# An antibody against a PadR family regulator

An arginine, long and positively charged, projected from a helix of a PadR family transcriptional regulator from Actinomycetota, where an antibody Fv was modelled. All structures and effects described here were computed, not measured.

Target sequence: MSNKQSMHMKGYVLQLFADRGPLWTDAVIDAVEAEYGVSGPYWRGTVRLTLVDLYAGGLLSEQEATVDPERTQGEERVLFKYALTDFGRERMAQSGLATNRGGVPA

Starting antibody: VH: DVQLVESGGGLVQPGGSRKLSCAASGFKFSYSPMHWVRQAPEMGLEWVAYINPIGSITYYGDTVKGRFTISRDNPKNTLFLQMTSLRSEDTAMYYCARAADLLFSYKLPMDYWGQGTSVTVSS VL: NIMLTQSPSSLAVSAGERVTMSCKSTQSLLYGNYEKSFLAWYQQKPGQSPKLLIYWASTRASGVPDRFTGSGSGTDFTLTINSVQPEDLAVYYCHQYVSGHTFGGGTKLEIK

Backbone model:
Amino acid sequence: MSNKQSMHMKGYVLQLFADRGPLWTDAVIDAVEAEYGVSGPYWRGTVRLTLVDLYAGGLLSEQEATVDPERTQGEERVLFKYALTDFGRERMAQSGLATNRGGVPA
Amino acid sequence: DVQLVESGGGLVQPGGSRKLSCAASGFKFSYSPMHWVRQAPEMGLEWVAYINPIGSITYYGDTVKGRFTISRDNPKNTLFLQMTSLRSEDTAMYYCARAADLLFSYKLPMDYWGQGTSVTVSS
Amino acid sequence: NIMLTQSPSSLAVSAGERVTMSCKSTQSLLYGNYEKSFLAWYQQKPGQSPKLLIYWASTRASGVPDRFTGSGSGTDFTLTINSVQPEDLAVYYCHQYVSGHTFGGGTKLEIK
């Protein structure tokens, strides 16, 4: 974390939304776990907190919510579907992050 | 130069209402999360409210929740605080403050503060 | 709720002296797996509004002189002024921004 501040997890998560369009919480967790080679409840919690921070900052919007224990390791956690906002895209571009599309257009 | 100028303070009776304004210039207001913070006479600082850059999310301190509403008009570069059901303990200097521009975070310190506007709640 | 306790409440020193003041939090100010503590320091000179000095516990804000140094992590934090100048007369506040926002009660610095 300390040696890669400019491209840490928040940047990666925003890039996922830019590349893939709207995503559910569990899909974001799966992508982060795969990319960083991590797993477990600590990292799942960290991703959830990151999504809440981006939502609170206006970079992501909340589209849908559901409860599905089979997607949350048997827990009755709310899953949210988030999408990158126009503000989020603008701030990524201003900050020099790539907004390259690798998938579905926004 | 960054400027934040608060206005709308003054003397108000208990139970009354008041709307504060903060005029912003010298920076991209629509990119900045904004806060209200107050300081009672001979007391410390107390955070009052937060609003994100697009106005979709607001948070309030426990002592003002349900009575105060933060809002913004980005085309006019103006932040507002609507206060209702005012109490004597709301007497304070009210500052608007800009959150630091630290990429992709709403958990930010306040890097510029206005000069404040005084609200006195007294019978 | 996270509470911040500053000490001492006031102190007086001669110009040129080193000053150290403390801010202690009832809870850790680390967030997730980040290495940074979400703690800021502000200076409020008489008749003025607060000015940001330090954020993330130890990062100086733009334009802040090198004599101001923040240190500490987690729950215990220190602001040090290496060689106090007459213009440093102020009240100094710490601020946590990890969970809501809380300010310490302040430390008043006077110059003899």

Residues were numbered sequentially along each chain. Each mutant was built from and compared with the reference, the best design up to that point.

## Heavy Leu103Pro

On the matter of heavy Leu103Pro, predicted binding suffered. The leucine, in CDR-H3, had only brushed target Arg91, yet the mutant could not be placed reliably. Proline restricts the backbone and may have disturbed the loop in this setting.

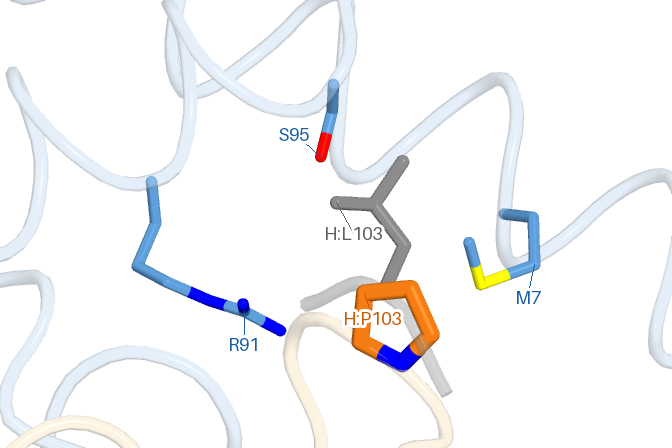
Heavy Leu103Pro near target Met7, Arg91 and Ser95, with the old side chain gray, the new one orange and target residues blue. These views use one predicted model apiece and draw its polar contacts as dashes; some don't hold up in repeat predictions, and the text doesn't count them.

## Heavy Ile54Val

When heavy Ile54Val was introduced, the computed verdict was impairment. The CDR-H2 isoleucine had rested against target Gly58 and Phe87, whereas valine gave no dependable binding arrangement. One carbon shorter, it perhaps left this nonpolar contact underfilled.

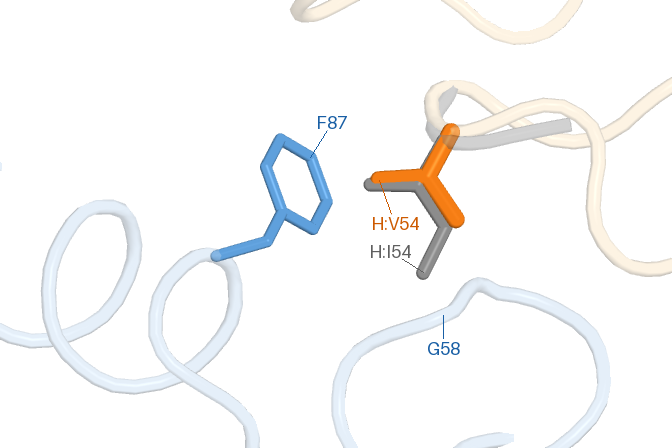
Heavy Ile54Val beside target Gly58 and Phe87.

## Heavy Asn52Leu

After heavy Asn52Leu, the antibody was predicted to hold the target more loosely. This CDR-H2 asparagine had hydrogen-bonded to the backbone of target Ala56 and lain against Gly57. Leucine's side chain cannot form that bond, which may explain why the mutant's placement was uncertain.

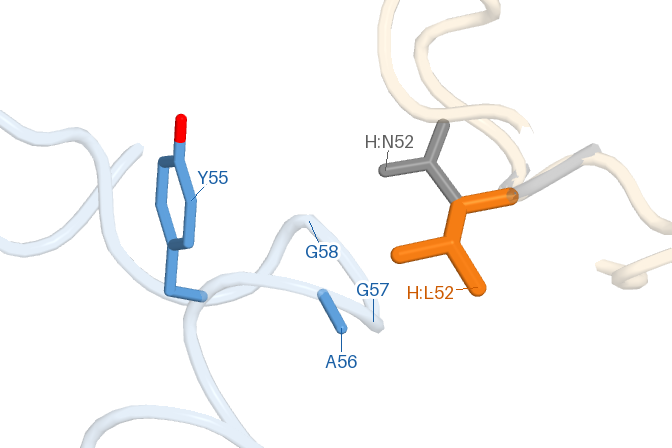
Heavy Asn52Leu, overlaid on the reference pose, with target Tyr55, Ala56, Gly57 and Gly58.

## Heavy Tyr31Gln

With heavy Tyr31Gln, weaker binding was expected. The CDR-H1 tyrosine had covered target Phe87, Glu90, Arg91 and Gln94 along one helix and hydrogen-bonded to Glu90. Glutamine yielded no convincing complex, suggesting that polarity could not replace a broad ring.

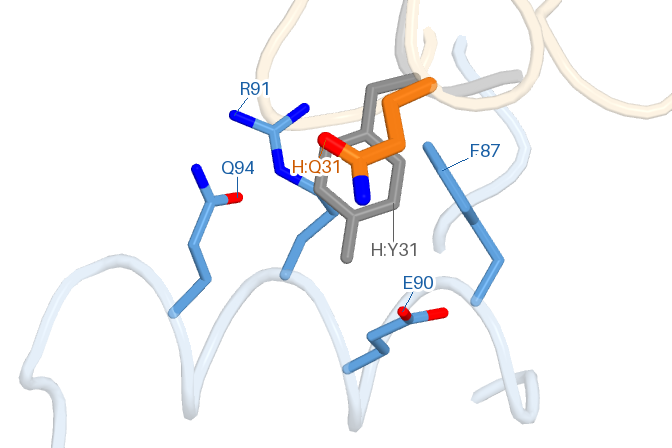
Heavy Tyr31Gln, overlaid on the reference pose, with target Phe87, Glu90, Arg91 and Gln94.

## Heavy Tyr31Thr

For heavy Tyr31Thr, modelled binding declined, and the antibody's position was again unresolved. Threonine retained a hydroxyl but lacked the ring and the reach. Both replacements implied that this helical face favored tyrosine's combination of flat surface and polar tip.

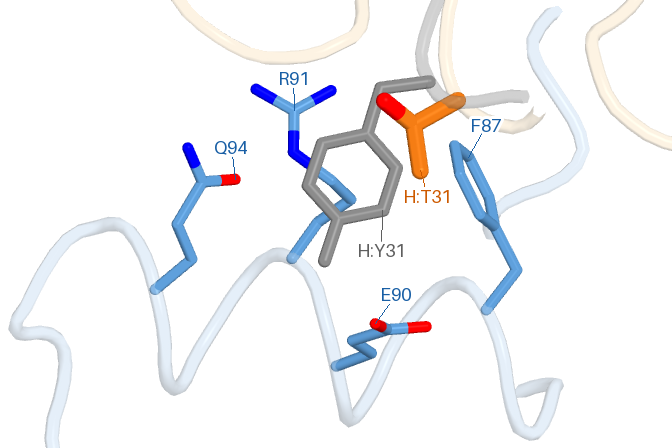
Heavy Tyr31Thr, overlaid on the reference pose, with target Phe87, Glu90, Arg91 and Gln94.

## Heavy Ile54Trp

Introducing heavy Ile54Trp brought a verdict of poorer predicted binding. No trustworthy arrangement emerged with tryptophan in place of the isoleucine that met target Gly58 and Phe87. Since the smaller valine had also lost ground, this spot appeared to select for size and shape.

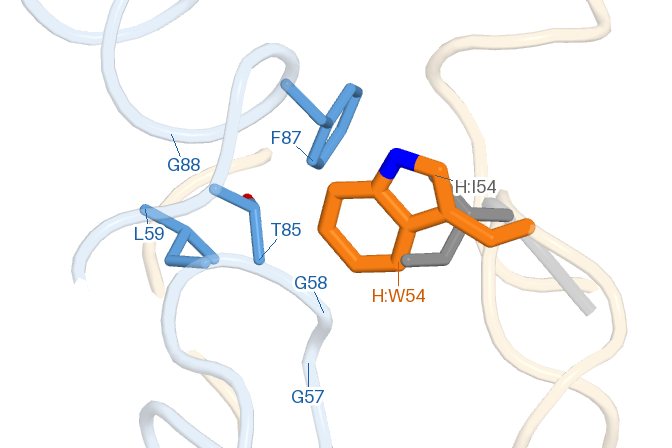
Heavy Ile54Trp, overlaid on the reference pose, with target Gly57, Gly58, Leu59, Thr85 and Phe87.

## Heavy Asp101Phe

After heavy Asp101Phe, the modelled hold was looser than the reference's. The CDR-H3 aspartate had formed a salt bridge with target Arg91, and the mutant could not be positioned with confidence. Aromatic rings can stack on arginine, but here that apparently did not replace an opposite charge.

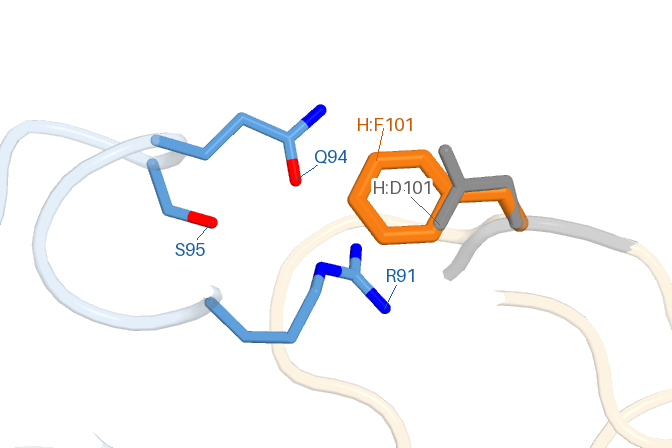
Heavy Asp101Phe, overlaid on the reference pose, with target Arg91, Gln94 and Ser95.

## Heavy Ile57Val

With heavy Ile57Val, the antibody was expected to bind far more tightly. Both residues, in CDR-H2, lay against target Tyr55 and Ala56, so the contacts did not explain the gain. The smaller side chain may simply have seated more comfortably. This mutant became the reference.

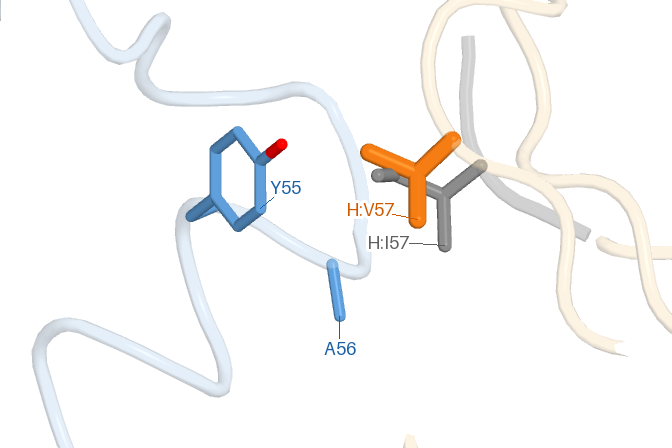
Heavy Ile57Val against target Tyr55 and Ala56.

## Heavy Leu102Tyr

As for heavy Leu102Tyr, predicted binding was essentially unaffected. The CDR-H3 leucine had no consistent partner, and tyrosine merely grazed target Met7. The position seemed too peripheral for a ring to help, and leucine was kept.

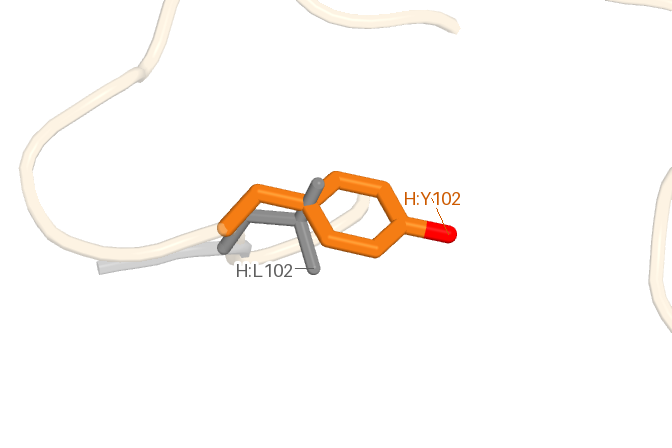
Heavy Leu102Tyr, with no target residue near enough to be drawn.

## Heavy Val57Ile and heavy Tyr106Phe

When heavy Val57Ile and Tyr106Phe were introduced together, the computed verdict was severe impairment. Heavy position 57 still met target Tyr55 and Ala56. In CDR-H3, Tyr106 had skimmed target Asp53 and Gly57, whereas phenylalanine leaned on Lys10. Light Tyr34 also lost its packing against target Asn3.

Undoing the valine's large gain could alone have accounted for the decline, so the phenylalanine's own effect remained unknown. Neither mutation was retained.

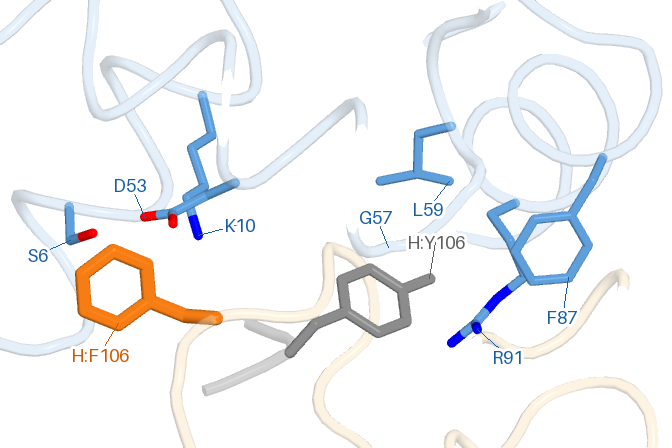
Heavy Tyr106Phe among target Ser6, Lys10, Asp53, Gly57 and Leu59.

## Heavy Leu103Pro and light Tyr34Asp

After heavy Leu103Pro and light Tyr34Asp, the antibody was predicted to hold on more tightly. Heavy Leu103 had grazed target Met7, and proline added faint contacts with Arg91 and Ser95. In CDR-L1, Tyr34 had packed against target Asn3 and Ser6 and hydrogen-bonded to Ser6, while aspartate only brushed these and Met1 and Ser2.

The contacts offered no clear explanation. Proline alone had been unfavorable before heavy Val57 was present, and aspartate was never tested alone, so neither could be given the credit. Both entered the reference.

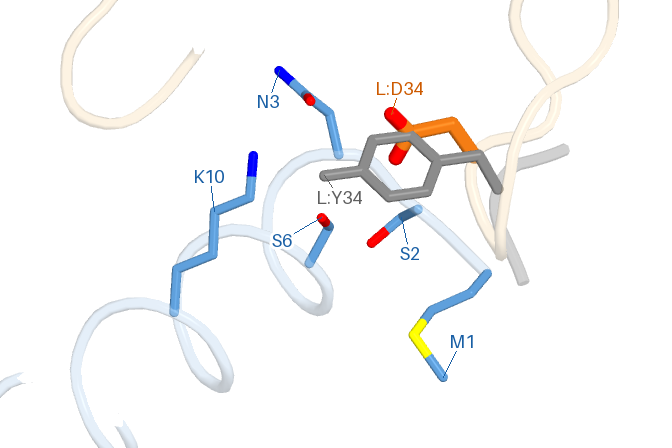
Light Tyr34Asp near target Met1, Ser2, Asn3, Ser6 and Lys10.

## Light Glu35Asp

With light Glu35Asp, binding was expected to be about as tight as before. The CDR-L1 glutamate had skimmed target Met1, and aspartate skimmed Asn3 instead, while heavy Phe104 lost its packing on target Met7. Acid length seemed to matter little at this fringe, and glutamate stayed.

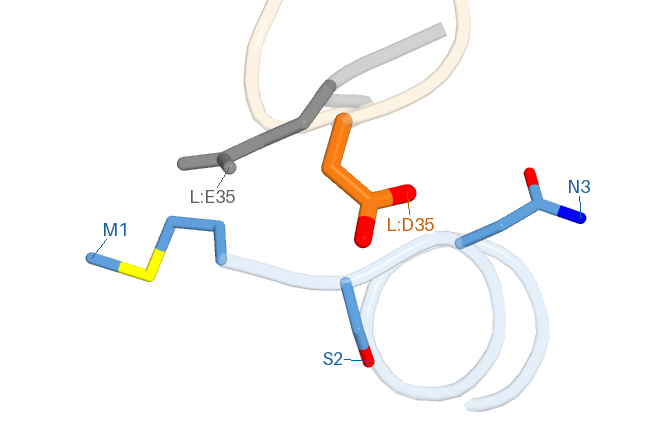
Light Glu35Asp near target Met1, Ser2 and Asn3.

## Heavy Tyr50Phe

In the case of heavy Tyr50Phe, predicted binding improved. The tyrosine, in CDR-H2, had hydrogen-bonded to the backbone of target Ala56, a residue that phenylalanine only lightly touched. Meanwhile, heavy Pro103 settled against target Arg91. A hydrogen bond must repay the cost of shedding water, and this one perhaps had not, or its removal allowed better seating. The mutation was carried forward.

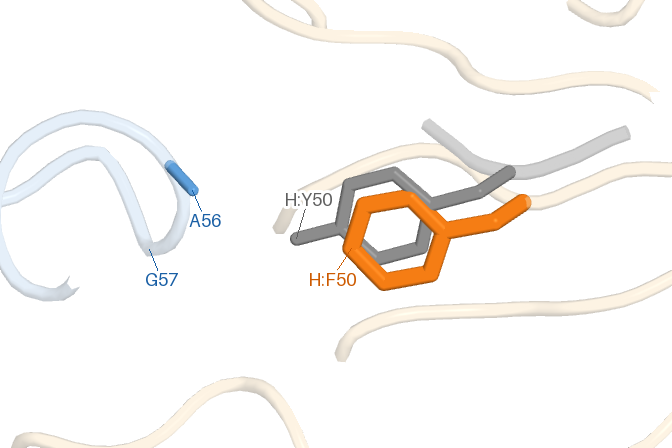
Heavy Tyr50Phe beside target Ala56 and Gly57.

## Heavy Ser105Asn

When heavy Ser105Asn was introduced, the computed verdict was little change. Both CDR-H3 residues hydrogen-bonded to target Lys10, although heavy Pro103 lost its packing on target Arg91 in the mutant. Either small polar group seemed adequate, and serine remained.

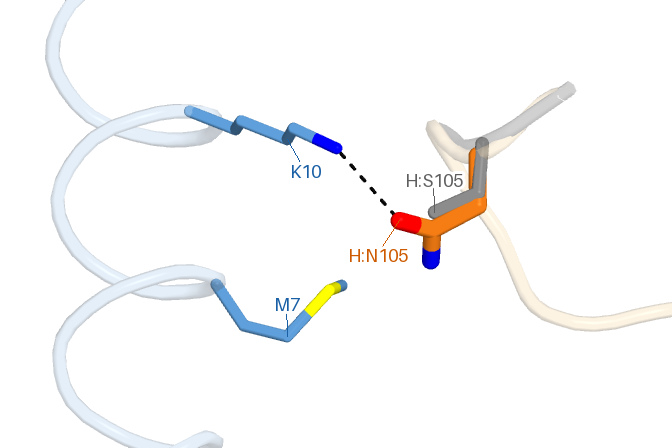
Heavy Ser105Asn with target Met7 and Lys10.

## The final design

The best design carried heavy Tyr50Phe, Ile57Val and Leu103Pro with light Tyr34Asp. It was predicted to bind far better than the starting antibody, through a confidently modelled interface.

Final antibody: VH: DVQLVESGGGLVQPGGSRKLSCAASGFKFSYSPMHWVRQAPEMGLEWVAFINPIGSVTYYGDTVKGRFTISRDNPKNTLFLQMTSLRSEDTAMYYCARAADLPFSYKLPMDYWGQGTSVTVSS VL: NIMLTQSPSSLAVSAGERVTMSCKSTQSLLYGNDEKSFLAWYQQKPGQSPKLLIYWASTRASGVPDRFTGSGSGTDFTLTINSVQPEDLAVYYCHQYVSGHTFGGGTKLEIK

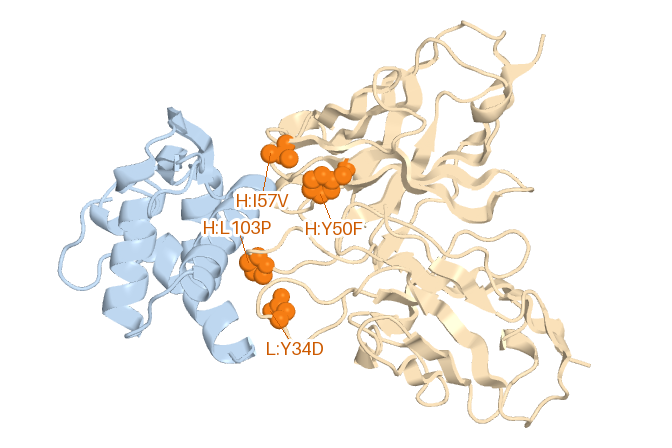
The whole final complex, with the target pale blue, the antibody pale orange and side chains that differ from the start as orange spheres.

## What the target wanted

The predictions favored an acid at heavy 101 for target Arg91, and tyrosine at heavy 31 across the same helix. In CDR-H2, they favored asparagine at 52 for the target Ala56 backbone, isoleucine at 54 against Phe87, valine at 57 and phenylalanine at 50. Serine or asparagine at heavy 105 suited target Lys10. Heavy Pro103 and light Asp34 were supported only as a pair, with heavy Val57 present.

Other modelled anchors were never varied. Heavy Phe104 nestled among target Leu14, Leu59, Arg91, Met92, Ser95 and Leu97. Light Tyr31 hydrogen-bonded to target Asp53, and light Asn33 to target Tyr42 and Thr46.

The predictions argued against removing the ring at heavy 31, resizing heavy 54, restoring isoleucine at heavy 57, or putting nonpolar side chains at heavy 52 or 101.